Reading substitutions at an antibody interface with an XRE family regulator

The surface covered by this antibody Fv was a patch of helices and connecting loops on an XRE family DNA-binding transcriptional regulator from Anaerobium acetethylicum. It offered basic side chains, hydroxyl groups, exposed backbone and some hydrophobic area. All structures and binding effects described here were computed, and none is an experimental result.

Target sequence: MISYAPFWATLKEKNISTYQLVTEYHISRSLIDKLKHDKGLTTSTLNELCKILHCQLNGIAEYIEDKE

Starting design: VH: QVQLVQSGAEVKKPGSSVKVSCKASGGSISDGGVSWVRQAPGQGLEWMGWILLDLGLTNYAQKFQGRVIITADESSNTAYMELNSLKSEDTAVYYCAKIKNVEDPDSDFSETFLLDIWGQGTMVTVSS VL: DIVLTQTPLSLPVSLGDQASISCRSSQSLESELYPTSLHWYLQKPGQSPKLLIYKISDRFSGVPDRFSGSGSGTDFTLKISRVEAEDLGVYFCSQEGRGYTLTFGAGTKLELK

Numbering runs sequentially along each chain rather than by an antibody scheme. Binder residues are marked VH or VL, and unmarked residues belong to the target. Each candidate was built on, and compared with, the best design so far, called the parent sequence.

In the starting model, CDR-H2 lay against T18, Y19, V22, T23 and R29. CDR-H3 reached from the loop around S28 across to K34, T42, T45 and E48, while the VL loops gathered around H26.

Under VH F109N + VH E111D, interaction with the target was predicted to be strongly favoured. In CDR-H3, VH F109 had rested against I27, L31, T45 and E48. Asparagine kept the L31 contact and hydrogen bonded to the H26 and S28 backbone and the S28 side chain. VH D111 traded the glutamate's contacts with S28 and R29 for hydrogen bonds to the backbone and side chain of S30. Elsewhere, VH N59 gained a hydrogen bond to Y19. Short polar groups seemed to suit this stretch, though neither substitution was tested alone. This candidate became the parent sequence.

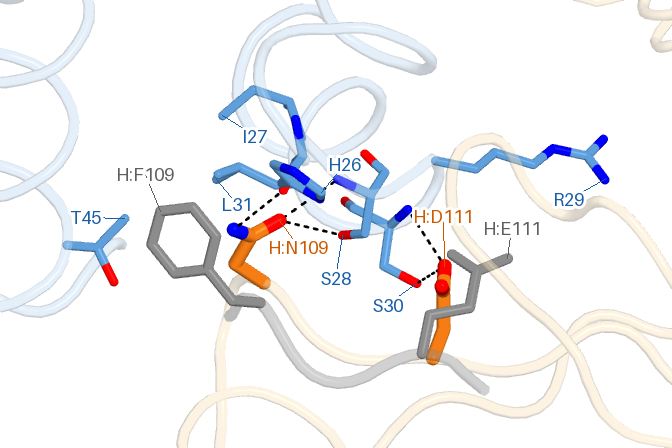
VH F109N + VH E111D beside H26, S28, S30 and L31, with old side chains gray, new ones orange and target residues blue. Only one of the repeated predictions is pictured each time, with dashes for its possible hydrogen bonds; a bond that most other predictions lack is treated as absent in the text.

My read on VH G32S + VH L55F was a large loss in predicted affinity. VH G32 in CDR-H1 had hydrogen bonded to R29 through its backbone, whereas serine only grazed it. In CDR-H2, the phenylalanine added V22 and R29 to the leucine's contact with I32, but the bond from VH N59 to Y19 disappeared. Extra packing may not have repaid the lost polar contacts, and neither substitution was kept.

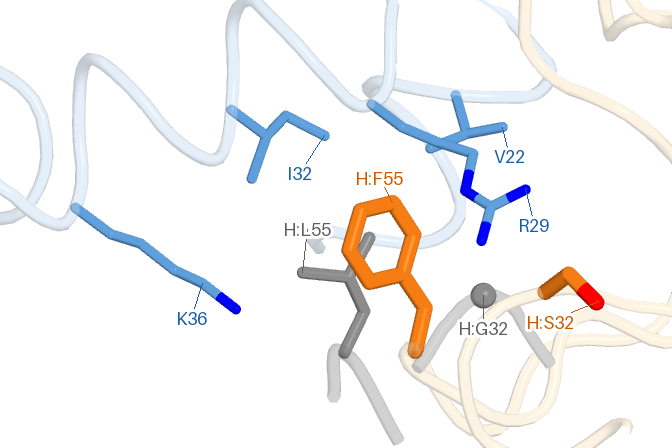
VH G32S + VH L55F with V22, R29, I32 and K36.

Against the target, VH D54S + VH N109F made for a much worse binder in the model. VH D54 in CDR-H2 had formed a salt bridge with R29 and a backbone hydrogen bond to K36; neutral serine offered only a hydrogen bond to R29. Phenylalanine at VH 109 recovered its original packing, but its ring could not replace the amide's hydrogen bonds. Either loss could have mattered.

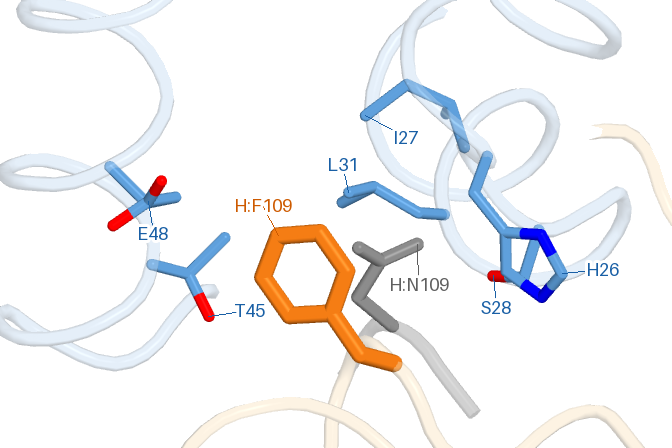
VH N109F among H26, I27, S28, L31, T45 and E48.

The VH G32Y + VH S110T variant was predicted to bind the target better. Tyrosine preserved the backbone hydrogen bond to R29, and threonine in CDR-H3, like the serine before it, hardly met the target. The new contacts arose elsewhere: the VH D31 backbone bonded to R29, VH L57 reached V22, and VL R98 reached T23. The larger side chains may have steadied their loops, but their own contacts did not explain the gain. Both were carried into the new parent sequence.

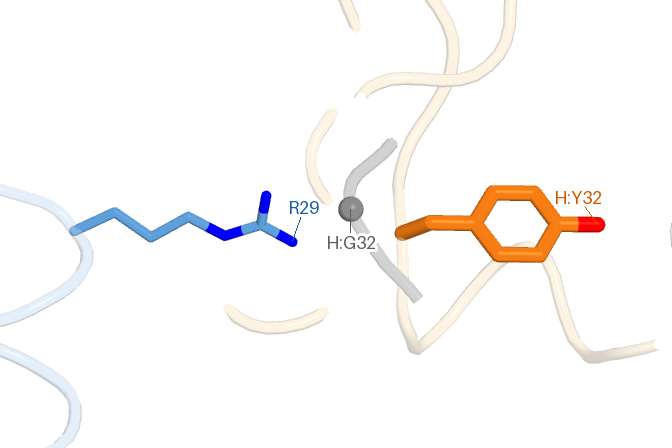
VH G32Y next to R29.

With VH D54E + VL T101I, the modelled interaction was strongly disfavoured. Glutamate kept the R29 salt bridge but lost the backbone bond to K36, and the bonds from VH Y32 to R29 and VH N59 to Y19 also went. VL 101 in CDR-L3 had no lasting target contact in either form, so the longer acid was the likelier cause.

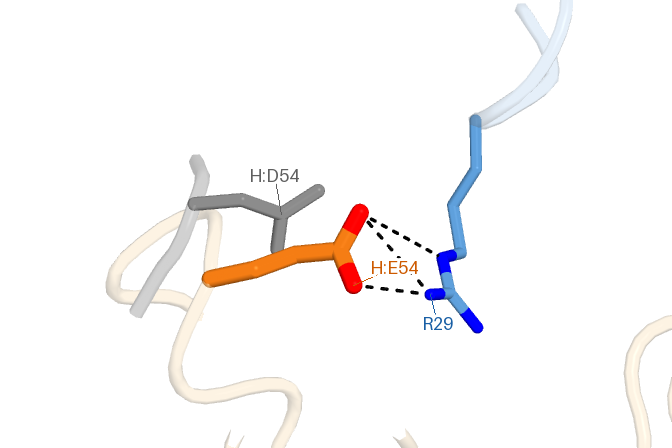
VH D54E next to R29.

For VH D54E + VL G99I, the prediction read as a large loss in affinity. This time glutamate retained the links to R29 and K36, and isoleucine in CDR-L3 settled against T23, which glycine had only skimmed. However, VL R98 lost T23, VH N59 lost its Y19 bond, and VH E103 came close to the like-charged D33. The cost may have lain in these surrounding changes.

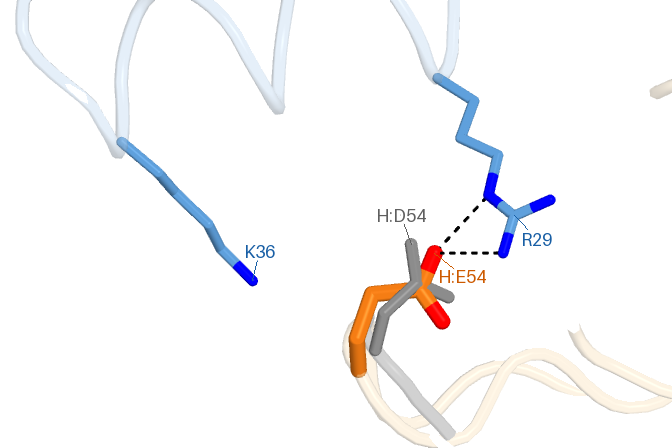
VH D54E with R29 and K36.

VH D108E + VL T101I made for an essentially unchanged binder by prediction. VH D108 in CDR-H3 had formed a salt bridge with K34, touched L41 and hydrogen bonded to T42 and T45. Glutamate kept all but the salt bridge, which VH E103 took over, perhaps in compensation. VL I101 again made no stable contact, and its apparent harmlessness here pointed further to VH D54E in their earlier pairing. The parent sequence stayed as it was.

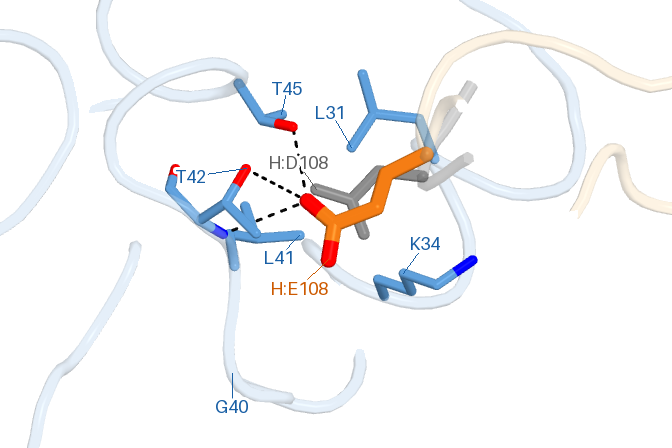
VH D108E among K34, L41, T42 and T45.

The VH L57P + VH D108N variant was expected to bind far worse. VH L57 in CDR-H2 had covered T18, Y19 and V22; proline instead met R29 in a shifted binding pose, and VH D54 lost its salt bridge. Asparagine at VH 108 still bonded to T42 and T45 but had no charge to pair with K34. Proline's constrained backbone may have reshaped CDR-H2, though the two effects could not be separated.

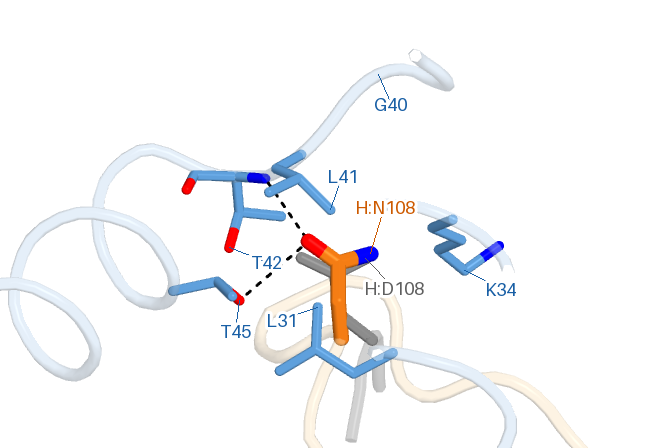
VH D108N among K34, L41, T42 and T45.

Under VH L57N + VH D108I, binding was computed to be heavily disfavoured. No reliable arrangement of the complex emerged, so the new contacts were unknown. On chemical grounds, a polar amide was a poor replacement for leucine against Y19 and V22, and isoleucine could supply neither the charge for K34 nor side-chain hydrogen bonds for T42 and T45.

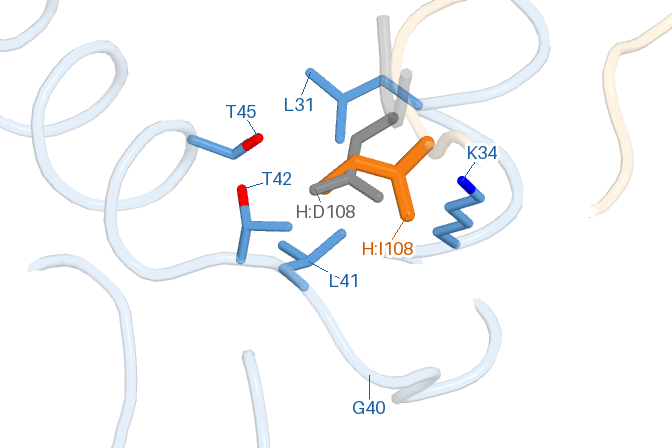
VH D108I laid onto the parent sequence's pose, near K34, T42 and T45.

I read VH Y32V + VH F113P as a steep drop in predicted affinity. Valine lost the tyrosine's backbone bond to R29, and the neighbouring VH D31 lost its own. In CDR-H3, VH F113 had leaned on the same arginine, whereas proline made no persistent contact. Both substitutions thinned the enclosure around R29, a plausible reason for the decline.

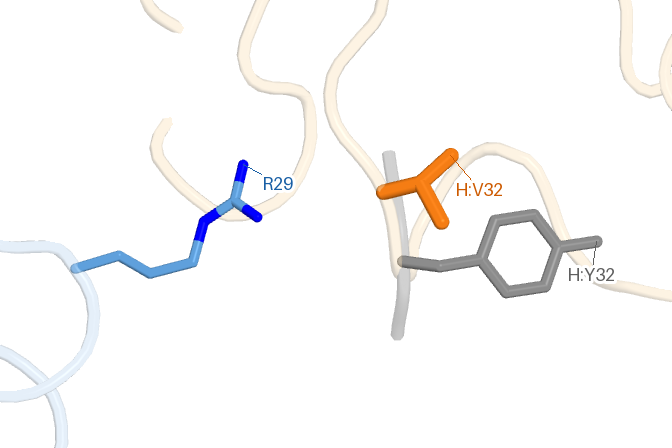
VH Y32V next to R29.

Against the target, VH D54L + VL R98W made for a far poorer predicted binder. The model could not place this candidate with confidence. Leucine removed the charge that had paired with R29, while tryptophan put a bulky ring where the CDR-L3 arginine had touched T23 and hydrogen bonded to H26. Either might have unsettled the interface.

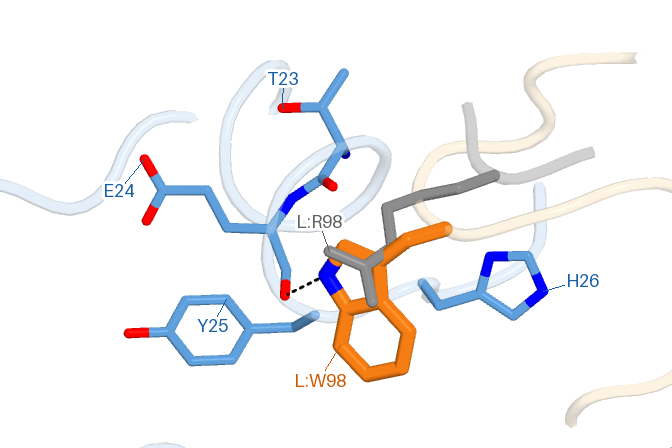
VL R98W with T23, E24, Y25 and H26.

The VH D54E + VL Y100F variant bound much worse in the model. Glutamate held the R29 salt bridge but not the K36 bond. In CDR-L3, VL Y100 had hydrogen bonded to the R29 backbone; phenylalanine, lacking the hydroxyl, simply lay against V22, H26, I27 and S28. The CDR-H1 bonds to R29 also vanished. With VH D54E present, the hydroxyl's own worth remained uncertain.

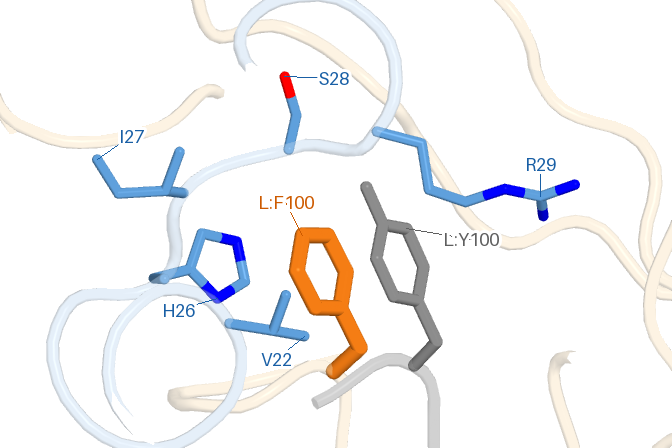
VL Y100F among V22, H26, I27, S28 and R29.

With VH D54E + VH D111M, the predicted interaction was sharply disfavoured. There was no trustworthy pose from which to read contacts. Methionine could not be expected to reproduce the aspartate's hydrogen bonds to S30, but the lengthened acid at VH 54 was also a suspect.

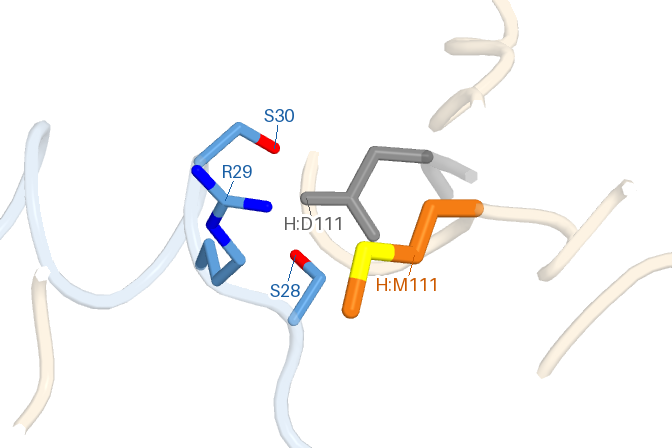
VH D111M beside S28, R29 and S30.

My reading of VH L55F + VH N109F was a large loss in computed affinity. At VH 55, phenylalanine touched R29 and I32 just as leucine had. At VH 109, the ring lay against L31, T45, E48 and I52, and its backbone bonded to S28, but the amide's hydrogen bonds were gone. This again suggested that polar recognition of the H26 to S28 loop outweighed broader packing.

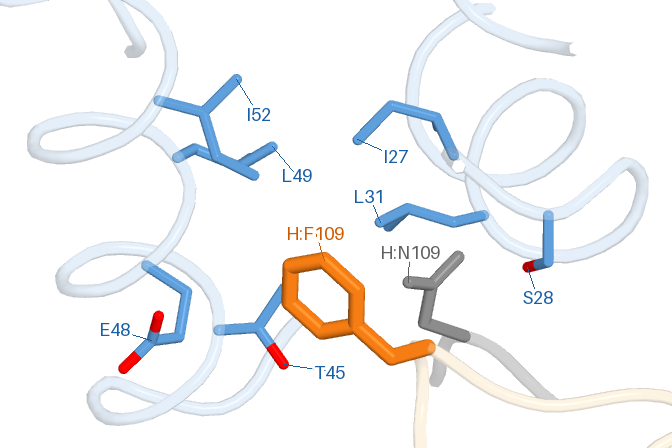
VH N109F among S28, L31, T45, E48 and I52.

VH D108W + VH N109L made for a much weaker binder in the prediction. Tryptophan left the aspartate's site at K34, T42 and T45 for I27, L31, E48 and I52, with backbone bonding to S28. Leucine merely touched H26. Hydrophobic bulk apparently could not replace the polar network at these adjacent positions.

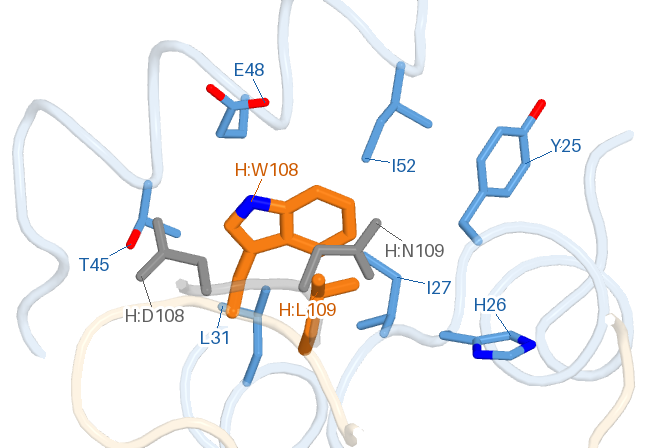
VH D108W + VH N109L near H26, I27, L31 and I52, with the old binder laid onto the new pose.

The VH T110S + VH D111P variant was modelled as binding far worse. Serine gained a backbone hydrogen bond to S28, which threonine had scarcely reached. Proline, with neither a carboxylate nor a backbone NH, gave up the S30 bonds and touched H26 instead. VH E103 also left S30 and VH F113 left R29, consistent with a rearranged CDR-H3.

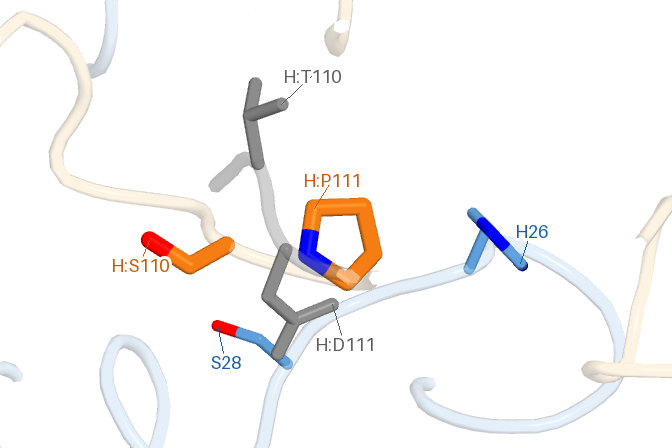
VH T110S + VH D111P near H26 and S28, with the old binder laid onto the new pose.

Under VH E103Y + VH N109F, interaction was expected to be strongly disfavoured. VH E103 in CDR-H3 had rested on S30, which tyrosine only brushed. Phenylalanine once more exchanged the asparagine's hydrogen bonds for packing against L31, T45 and E48. Its poor showing with different partners implicated VH N109F, without clearing the tyrosine.

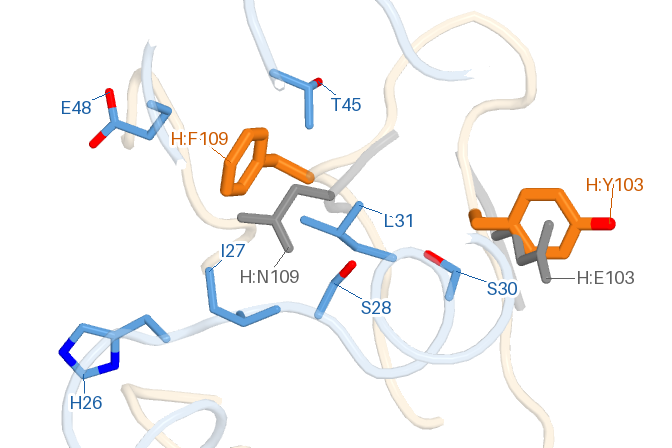
VH E103Y + VH N109F with S28, S30, L31, T45 and E48.

For VH D54G + VH E103T, my read was a large fall in predicted affinity. Glycine lost the R29 salt bridge and the K36 bond, and threonine made only glancing contact with S30. VH Y32 and VH F113 lost their hold on R29 as well. Removing acids near this basic surface probably weakened the attraction, and glycine may have loosened CDR-H2.

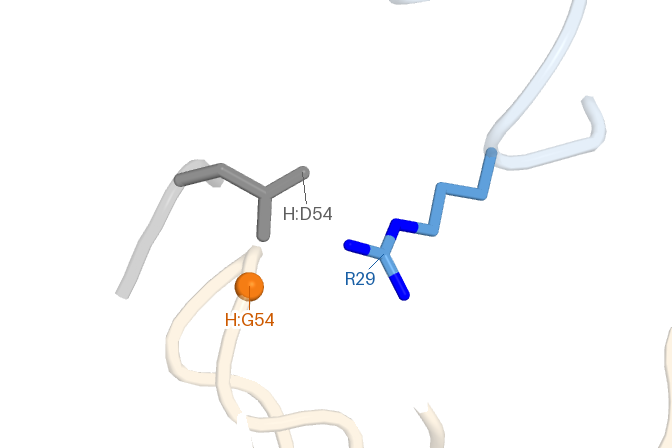
VH D54G next to R29.

The best design overall carried VH G32Y + VH F109N + VH S110T + VH E111D. It was predicted to bind far better than the starting design, with moderate confidence in the modelled interface.

Final design: VH: QVQLVQSGAEVKKPGSSVKVSCKASGGSISDYGVSWVRQAPGQGLEWMGWILLDLGLTNYAQKFQGRVIITADESSNTAYMELNSLKSEDTAVYYCAKIKNVEDPDSDNTDTFLLDIWGQGTMVTVSS VL: DIVLTQTPLSLPVSLGDQASISCRSSQSLESELYPTSLHWYLQKPGQSPKLLIYKISDRFSGVPDRFSGSGSGTDFTLKISRVEAEDLGVYFCSQEGRGYTLTFGAGTKLELK

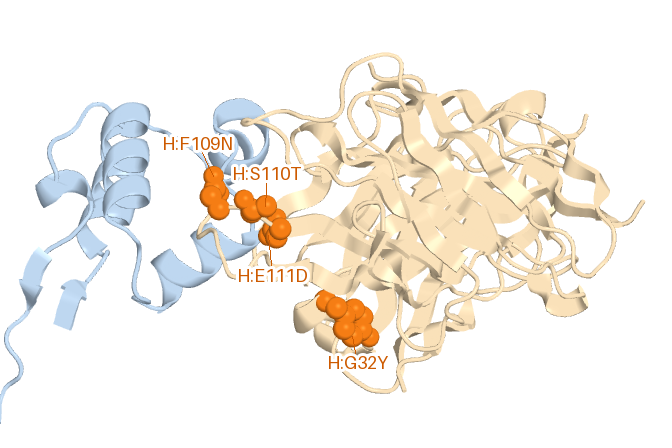
The whole final complex, with the target pale blue, the binder pale orange and side chains that differ from the start as orange spheres.

The predictions favoured short polar side chains in CDR-H3: asparagine at VH 109 for H26 and S28, aspartate at VH 111 for S30, and an acid at VH 108 for the site around K34, T42 and T45, where glutamate also appeared acceptable. They also favoured a well-enclosed R29, paired with aspartate at VH 54, bonded by the CDR-H1 backbone and flanked by VH L55, VH F113 and VL Y100. Leucine at VH 57 covered Y19 and V22, VH N59 bonded to Y19, and VL R98 held H26. VH Y32 and VH T110 helped as a pair, perhaps indirectly.

Because substitutions always came in pairs, these preferences for individual positions remain inferences. The predictions argued against hydrophobic replacements at VH 108, VH 109 and VH 111, against proline at VH 57, VH 111 and VH 113, and against every replacement tried for VH D54, even glutamate. On this surface, they favoured well-placed hydrogen bonds and charges over added hydrophobic contact.